The target is a DUF1330 domain-containing protein from Pseudomonadota. Its site centers on a helical stretch from Asp18 to Ala30, rich in alanine. Around this lie Thr34 and Phe35 on a strand, Gly33, Arg38 and Gln40 in loops, and the helical residues Glu73 and Glu76.

Target sequence: MPAYMVAEVEFIPGPALDHYRALAGAAIAAHGGTFLVRGQEKTVTEGEHRFRRVIIVAFPSLDAAERWYRSAEYAEALRASGKAMHRTLYLVDGVPP

The binder is a 77-residue minibinder that meets this site with two helices.

Starting sequence: NLSNMSKKEKKEKARLEFLLEGLRKVLKQATDELKRMQESGDAKPSDIKEVIADIKIYAGHIKIVEKEIEEIEKKNQ

Predicted starting complex, target first:
Amino acid sequence: MPAYMVAEVEFIPGPALDHYRALAGAAIAAHGGTFLVRGQEKTVTEGEHRFRRVIIVAFPSLDAAERWYRSAEYAEALRASGKAMHRTLYLVDGVPP
Amino acid sequence: NLSNMSKKEKKEKARLEFLLEGLRKVLKQATDELKRMQESGDAKPSDIKEVIADIKIYAGHIKIVEKEIEEIEKKNQ
């Protein structure tokens, strides 16, 4: 059953962001993740939104997404994220295909 | 073969090799995605731009990681 990582983000352009994207991308791929949205700006149709960009990654399961987030591979990216972006990030189970 | 490396250097090299494998995998995913977008002709310019940006970042970091591995290997020649 697929699961999704959703992050709503404001990027801080510069080397920390580039470093984060490389490390996060590598860790995501190593844990079976596939990008569905790579940080494109959302079209706001209603409501107020703090962050303009969205990242969505599909994982094969919620368990896989949780392992990715806690992984040693992601840990360096996670430590760099505060200089790379402001964000909210959550994991959600999907419906069966 | 660089079997005379220290335990710490062997661990760091293994970490870098795993990172390199992940970078190559995500780069392949991104390049395959770009190819599909170009073949379909339906992709938005903004989507193509984001994929190209990722490809450049991954490729650049692969070079950095390859150089770091090479430096460990040269240090132990």

All structures and effects on binding here are computed, and none has been tested by experiment. Each design is compared with the working design, the best so far, and its substitutions are carried forward only if it improves on that design.

Problem: You are considering ordering the p.Gln29Phe variant. Is it predicted to bind better or worse than the starting design?

Solution: Far worse; predicted binding drops sharply. Binder Gln29, on helix 1, only grazes target Ala29, Gly33 and Thr34. With phenylalanine, the binder cannot be placed reliably on the target, suggesting that this edge of the site accommodates a flexible amide more readily than a rigid ring.

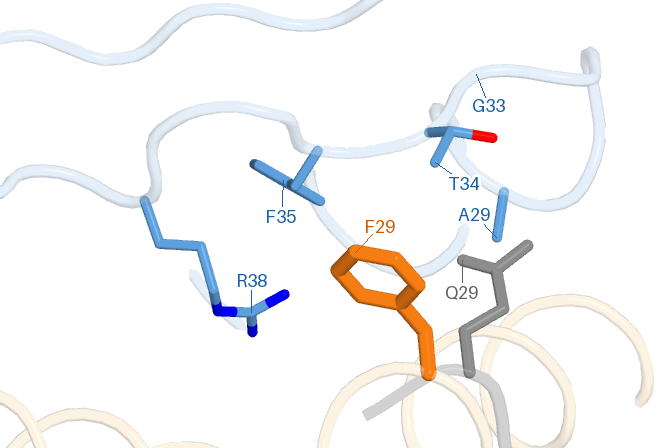
The p.Gln29Phe substitution near target Ala29, Gly33 and Thr34, with the old side chain gray, the new one orange and target residues blue. Throughout, dashed lines are the polar contacts of just the one model drawn; a bond that most other predictions lack is treated as absent in the text.

Problem: Is p.Ile57Tyr expected to outperform the working design at binding?

Solution: No, it is expected to underperform badly. Binder Ile57, on helix 2, rests against target Asp18, Arg21 and Ala22. Tyrosine leaves the binding arrangement uncertain, perhaps because its ring is too long to fit against the target helix.

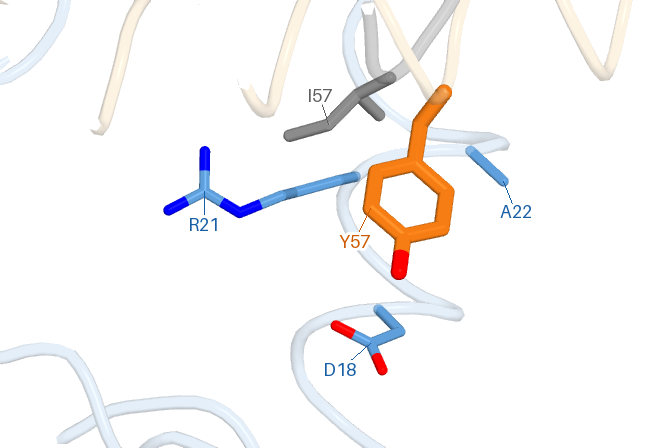
The p.Ile57Tyr substitution beside target Asp18, Arg21 and Ala22.

Problem: Does p.His61Tyr sacrifice predicted binding strength?

Solution: No, predicted strength improves. Binder His61, on helix 2, touches target Ala22. Tyrosine keeps that contact and both lies against and hydrogen-bonds to target His19, so its longer reach probably helps. Binder Gln29 also gains a hydrogen bond to the backbone of target Gly33. This becomes the working design.

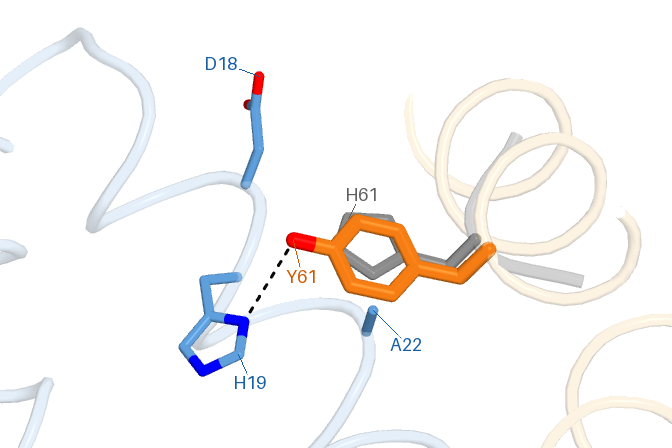
The p.His61Tyr substitution with target Asp18, His19 and Ala22.

Problem: Would p.Ala30Glu be modeled to bind better or worse than the working design?

Solution: Far worse, in the model. Binder Ala30, on helix 1, scarcely reaches target Arg38. Glutamate forms a salt bridge with that arginine, but binder Glu33 loses its own bridge to it and merely touches it. Binder Gln29 also loses its hydrogen bond, and binder Val26 its contact with target Ala29. The new charge seems to compete for a partner already taken.

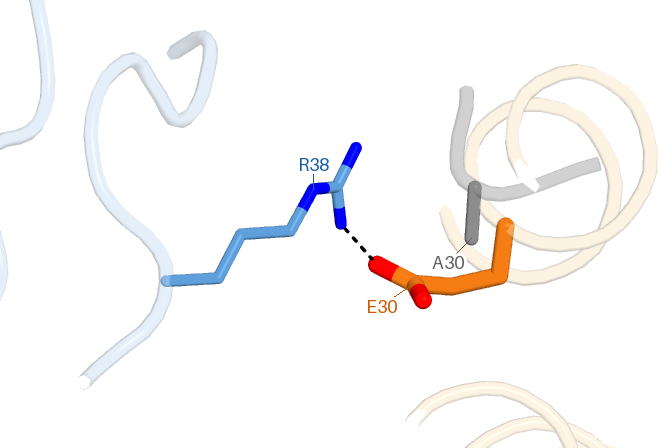
The p.Ala30Glu substitution next to target Arg38.

Problem: Before ordering p.Glu50Pro + p.Tyr58His, should you expect better or worse binding than from the working design?

Solution: Much worse; expected binding falls steeply. On binder helix 2, Glu50 forms salt bridges with target Arg21 and Arg53, while binder Tyr58 lies against target Ala22. The variant yields no trustworthy complex. Proline may disrupt the helix, and histidine offers less hydrophobic surface, but their effects cannot be separated.

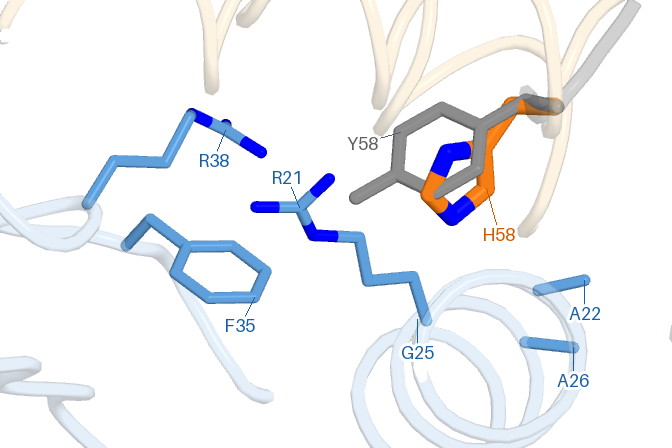
The p.Tyr58His substitution with target Arg21, Ala22, Gly25 and Phe35.

Problem: Does p.Asp54Glu outperform the working design in predicted binding?

Solution: No, it is predicted to underperform. Binder Asp54, on helix 2, pairs with both target Arg21 and Arg38, whereas glutamate holds only Arg38. The salt bridges from binder Arg15 and Glu33 also disappear, as does the contact of binder Val26 with target Ala29. One extra methylene probably misplaces the charge while adding nothing in return.

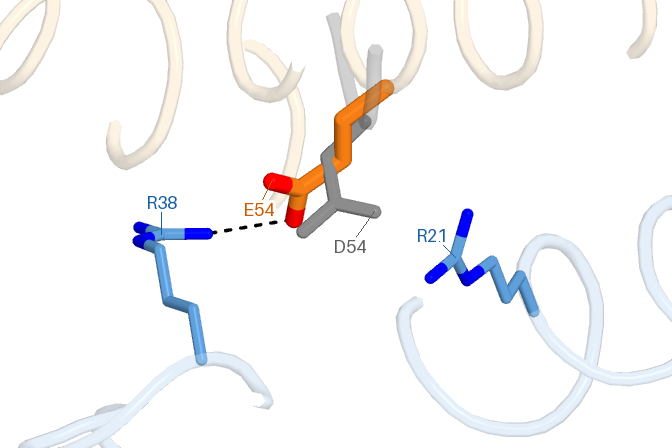
The p.Asp54Glu substitution with target Arg21 and Arg38.

Problem: Does p.Val26Tyr give up modeled binding strength?

Solution: Yes, a great deal of modeled strength is lost. Binder Val26, on helix 1, sits against target Gly25 and Ala29, whose small size lets helices approach closely. No dependable fit emerges with tyrosine, which probably finds too little room.

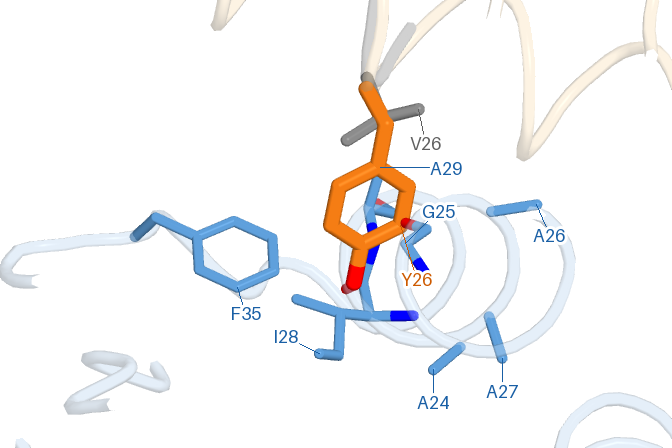
The p.Val26Tyr variant laid onto the earlier design's pose, near target Gly25, Ile28, Ala29 and Phe35.

Problem: Would p.Val26Asp + p.Glu50Asp be predicted to bind better or worse than the working design?

Solution: The prediction is far worse. Binder Val26 covers target Gly25 and Ala29, and binder Glu50 reaches target Arg21 and Arg53, but with two aspartates the binder's placement is unresolved. Burying a charge at position 26 is a plausible cause, although the shorter acid at position 50 may contribute.

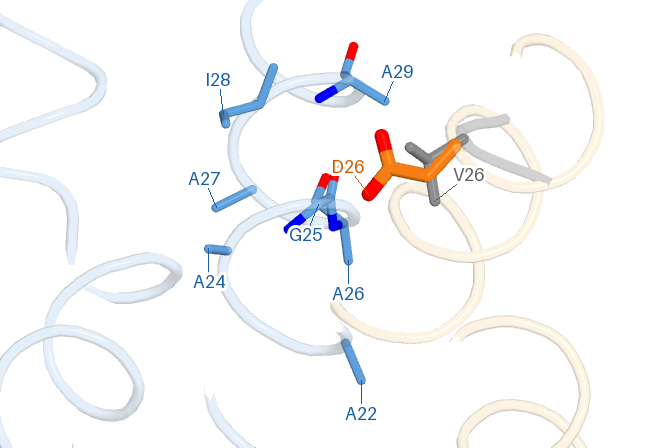
The p.Val26Asp substitution, with the variant laid onto the earlier design's pose, near target Gly25, Ala26 and Ala29.

Problem: Suppose you might order p.Asp54Trp. Is its computed binding better or worse than the working design's?

Solution: Neither; computed binding is about the same. The two salt bridges of binder Asp54 give way to packing against target Arg21, Arg38 and Ile55, plus a hydrogen bond to the Arg38 backbone. Elsewhere, the binder gains packing with target Phe35, Gly39 and Gln40 but loses contacts with target Ala29, Gly33 and Glu76. Gains and losses appear to cancel, and Asp54 stays.

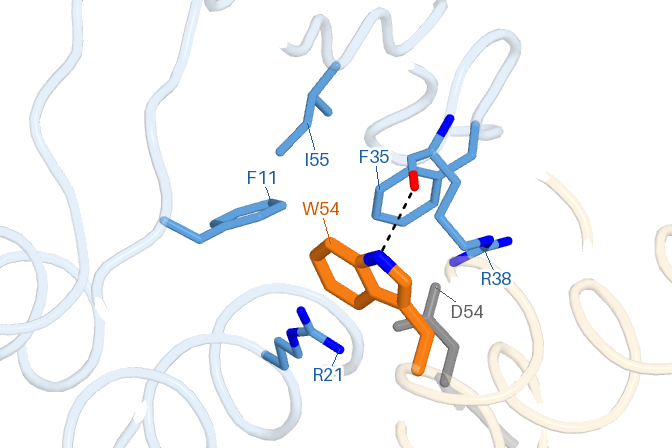
The p.Asp54Trp substitution among target Arg21, Phe35, Arg38 and Ile55.

Problem: Is p.Lys25Leu predicted to outperform the working design at binding?

Solution: No, they are predicted to perform alike. At binder position 25, on helix 1, lysine and leucine both lean on target Ala29, suggesting that an aliphatic chain suffices, charged or not. The salt bridge to target Glu76 and the hydrogen bond to target Gln40 are lost without evident net cost. The working design is unchanged.

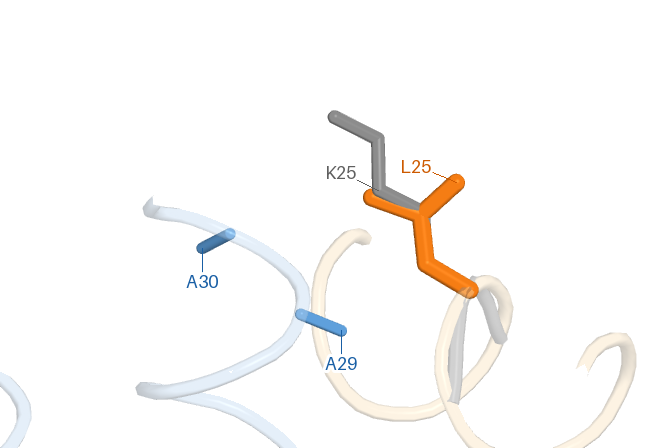
The p.Lys25Leu substitution beside target Ala29 and Ala30.

Problem: Does p.Lys25Trp sacrifice expected binding strength?

Solution: Yes, expected strength falls heavily. Binder Lys25 lies against target Ala29, but tryptophan gives no convincing bound structure. Since leucine is tolerated, the bulky ring is a likelier cause than the loss of charge.

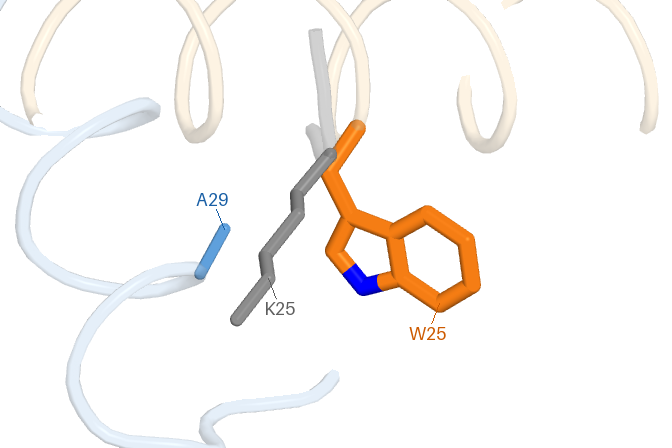
The p.Lys25Trp substitution beside target Ala29.

Problem: Would p.Ala30Leu + p.Glu33Ser be expected to bind better or worse than the working design?

Solution: It is expected to bind far worse. On binder helix 1, Ala30 brushes target Arg38, and binder Glu33 forms a salt bridge with it. The variant cannot be positioned with confidence. Leucine may crowd the arginine, and serine cannot pair with its charge; either or both could be responsible.

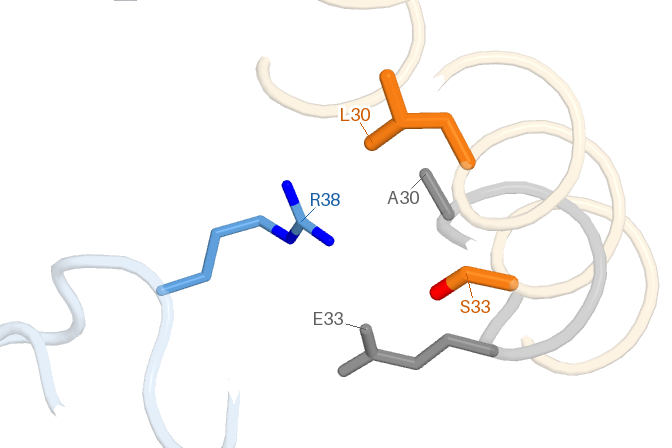
The p.Ala30Leu + p.Glu33Ser substitutions with target Arg38.

Problem: If you order p.Gly22Ile, should you expect better or worse binding than from the working design?

Solution: Far worse; predicted binding drops greatly. Binder Gly22, on helix 1, makes only faint contact with target Ala26 and Ala30. Isoleucine leaves no reliable binding mode, probably because its branched side chain holds the helices apart. Light contact need not mean spare room.

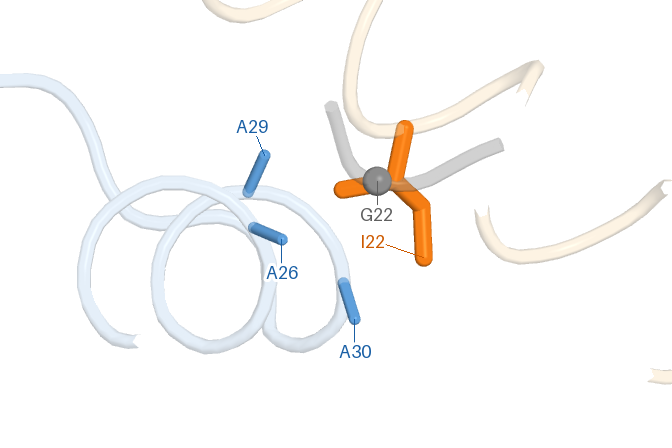
The p.Gly22Ile substitution near target Ala26, Ala29 and Ala30.

Problem: Does p.Phe18Arg + p.Lys25Leu outperform the working design in modeled binding?

Solution: Yes, it outperforms in the model. Binder Phe18, on helix 1, rests on target Ala30 and Glu73, whereas arginine only skims Glu73. Binder Leu25 keeps the contact with target Ala29. Because p.Lys25Leu alone is neutral, the gain points to the arginine, at least alongside leucine. The contacts do not explain it, though longer-range attraction to target Glu73 is possible. Both substitutions enter the working design.

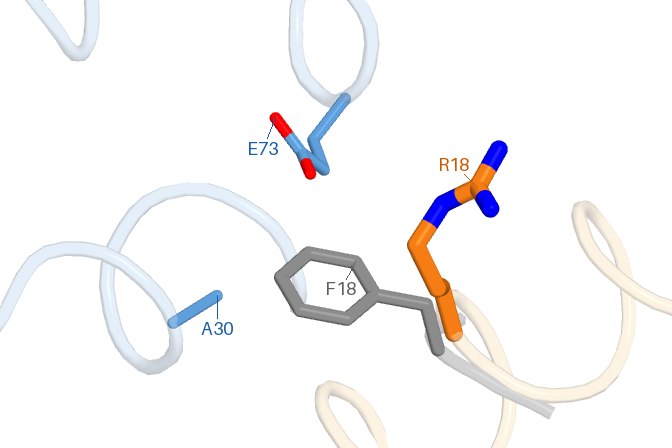
The p.Phe18Arg substitution with target Ala30 and Glu73.

Problem: Does p.Tyr58Leu cost predicted binding strength?

Solution: Yes, the predicted cost is large. Binder Tyr58 covers target Ala22, and with leucine the modeled complex is unreliable. Hydrophobicity alone seems insufficient here, and this shallow surface may need tyrosine's broad ring.

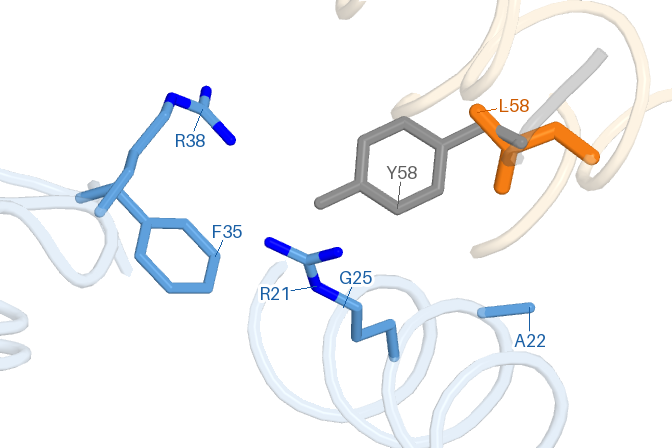
The p.Tyr58Leu substitution among target Arg21, Ala22, Gly25 and Phe35.

Problem: Would p.Ile57Tyr, made in the current working design, give better or worse predicted binding?

Solution: Predicted binding is again far worse. Binder Ile57 now nestles against target Arg21 and Ala22, and tyrosine once more leaves the binder's position in doubt. The same result in two backgrounds suggests a local limit on shape.

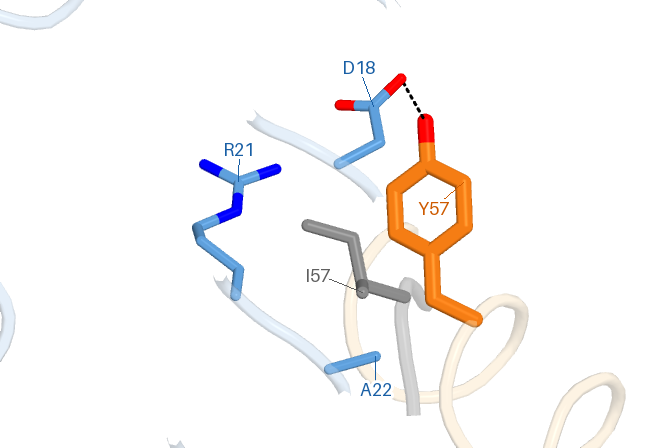
The p.Ile57Tyr substitution with target Asp18, Arg21 and Ala22.

Problem: You are weighing an order for p.Glu50Ile. Is it modeled to bind better or worse than the working design?

Solution: Better; modeled binding improves. Binder Glu50 has salt bridges to target Arg21 and Arg53 and touches target Gln40. Isoleucine gives up the bridges and fits against target Arg38 and Gln40. Charged groups pay to shed water, so nonpolar contact with the carbon portions of these side chains may be worth more. This becomes the working design.

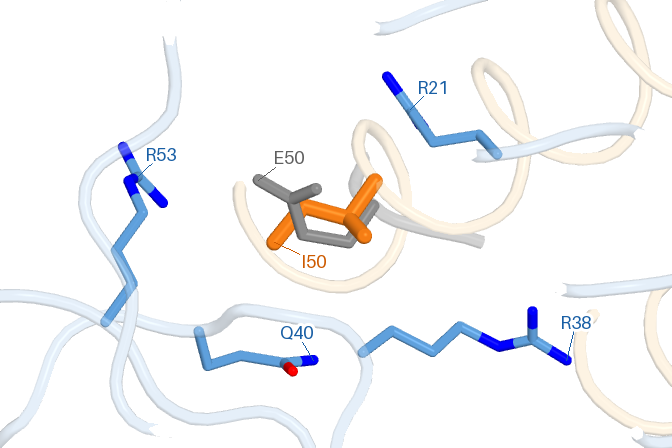
The p.Glu50Ile substitution among target Arg21, Arg38, Gln40 and Arg53.

Problem: Is p.Ala53Glu expected to outperform the working design at binding?

Solution: No, the two are expected to perform alike. Binder Ala53, on helix 2, hardly meets target Arg21. Glutamate lies along that arginine and forms a salt bridge, but also approaches the negative charge of target Asp18. Attraction and repulsion probably offset each other, and alanine stays.

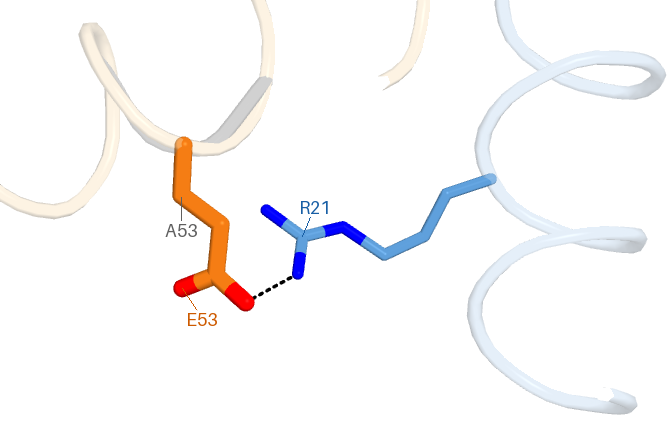
The p.Ala53Glu substitution next to target Arg21.

The best design overall carries p.Phe18Arg + p.Lys25Leu + p.Glu50Ile + p.His61Tyr. It is predicted to bind far better than the starting design, and its interface is modeled with confidence.

Final sequence: NLSNMSKKEKKEKARLERLLEGLRLVLKQATDELKRMQESGDAKPSDIKIVIADIKIYAGYIKIVEKEIEEIEKKNQ

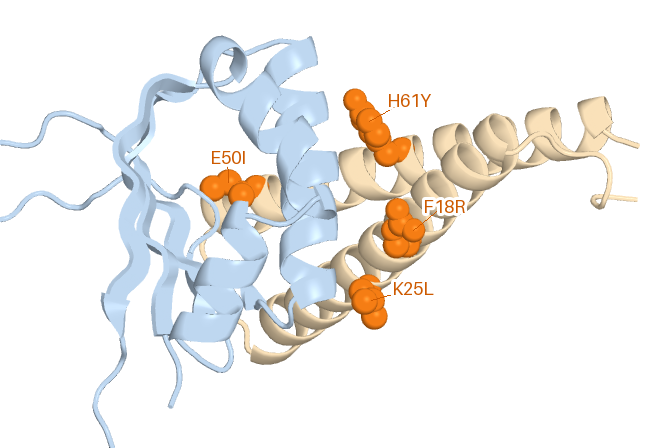
The whole final complex, with the target pale blue, the binder pale orange and side chains that differ from the start as orange spheres.

The predictions favor a binder that fits closely around the target's alanine-rich helix. On binder helix 1, this means glycine at 22 and aliphatic side chains of moderate size: Leu19, Leu23, Leu25 and Val26. On binder helix 2, Ile57, Tyr58 and Tyr61 gather around target Ala22, with Tyr61 also hydrogen-bonding to target His19.

Around that core, they favor well-placed polar partners. Binder Glu33 and Asp54 share target Arg38, and Asp54 also reaches target Arg21, although tryptophan at 54 does about as well through different contacts. Binder Arg15, Gln29 and Asp47 engage target Glu76, Gly33 and Gln40, respectively. Isoleucine is preferred to glutamate at binder position 50, and arginine to phenylalanine at 18, at least with Leu25.

The predictions disfavor large rings at binder positions 25, 26, 29 and 57, isoleucine at 22, leucine at 58, and glutamate at 30 or 54. Proline within a helix and an acid at 26 are also suspect, though each appears only in a pair. An added salt bridge brings no predicted gain here when it displaces an existing one or sits beside a like charge.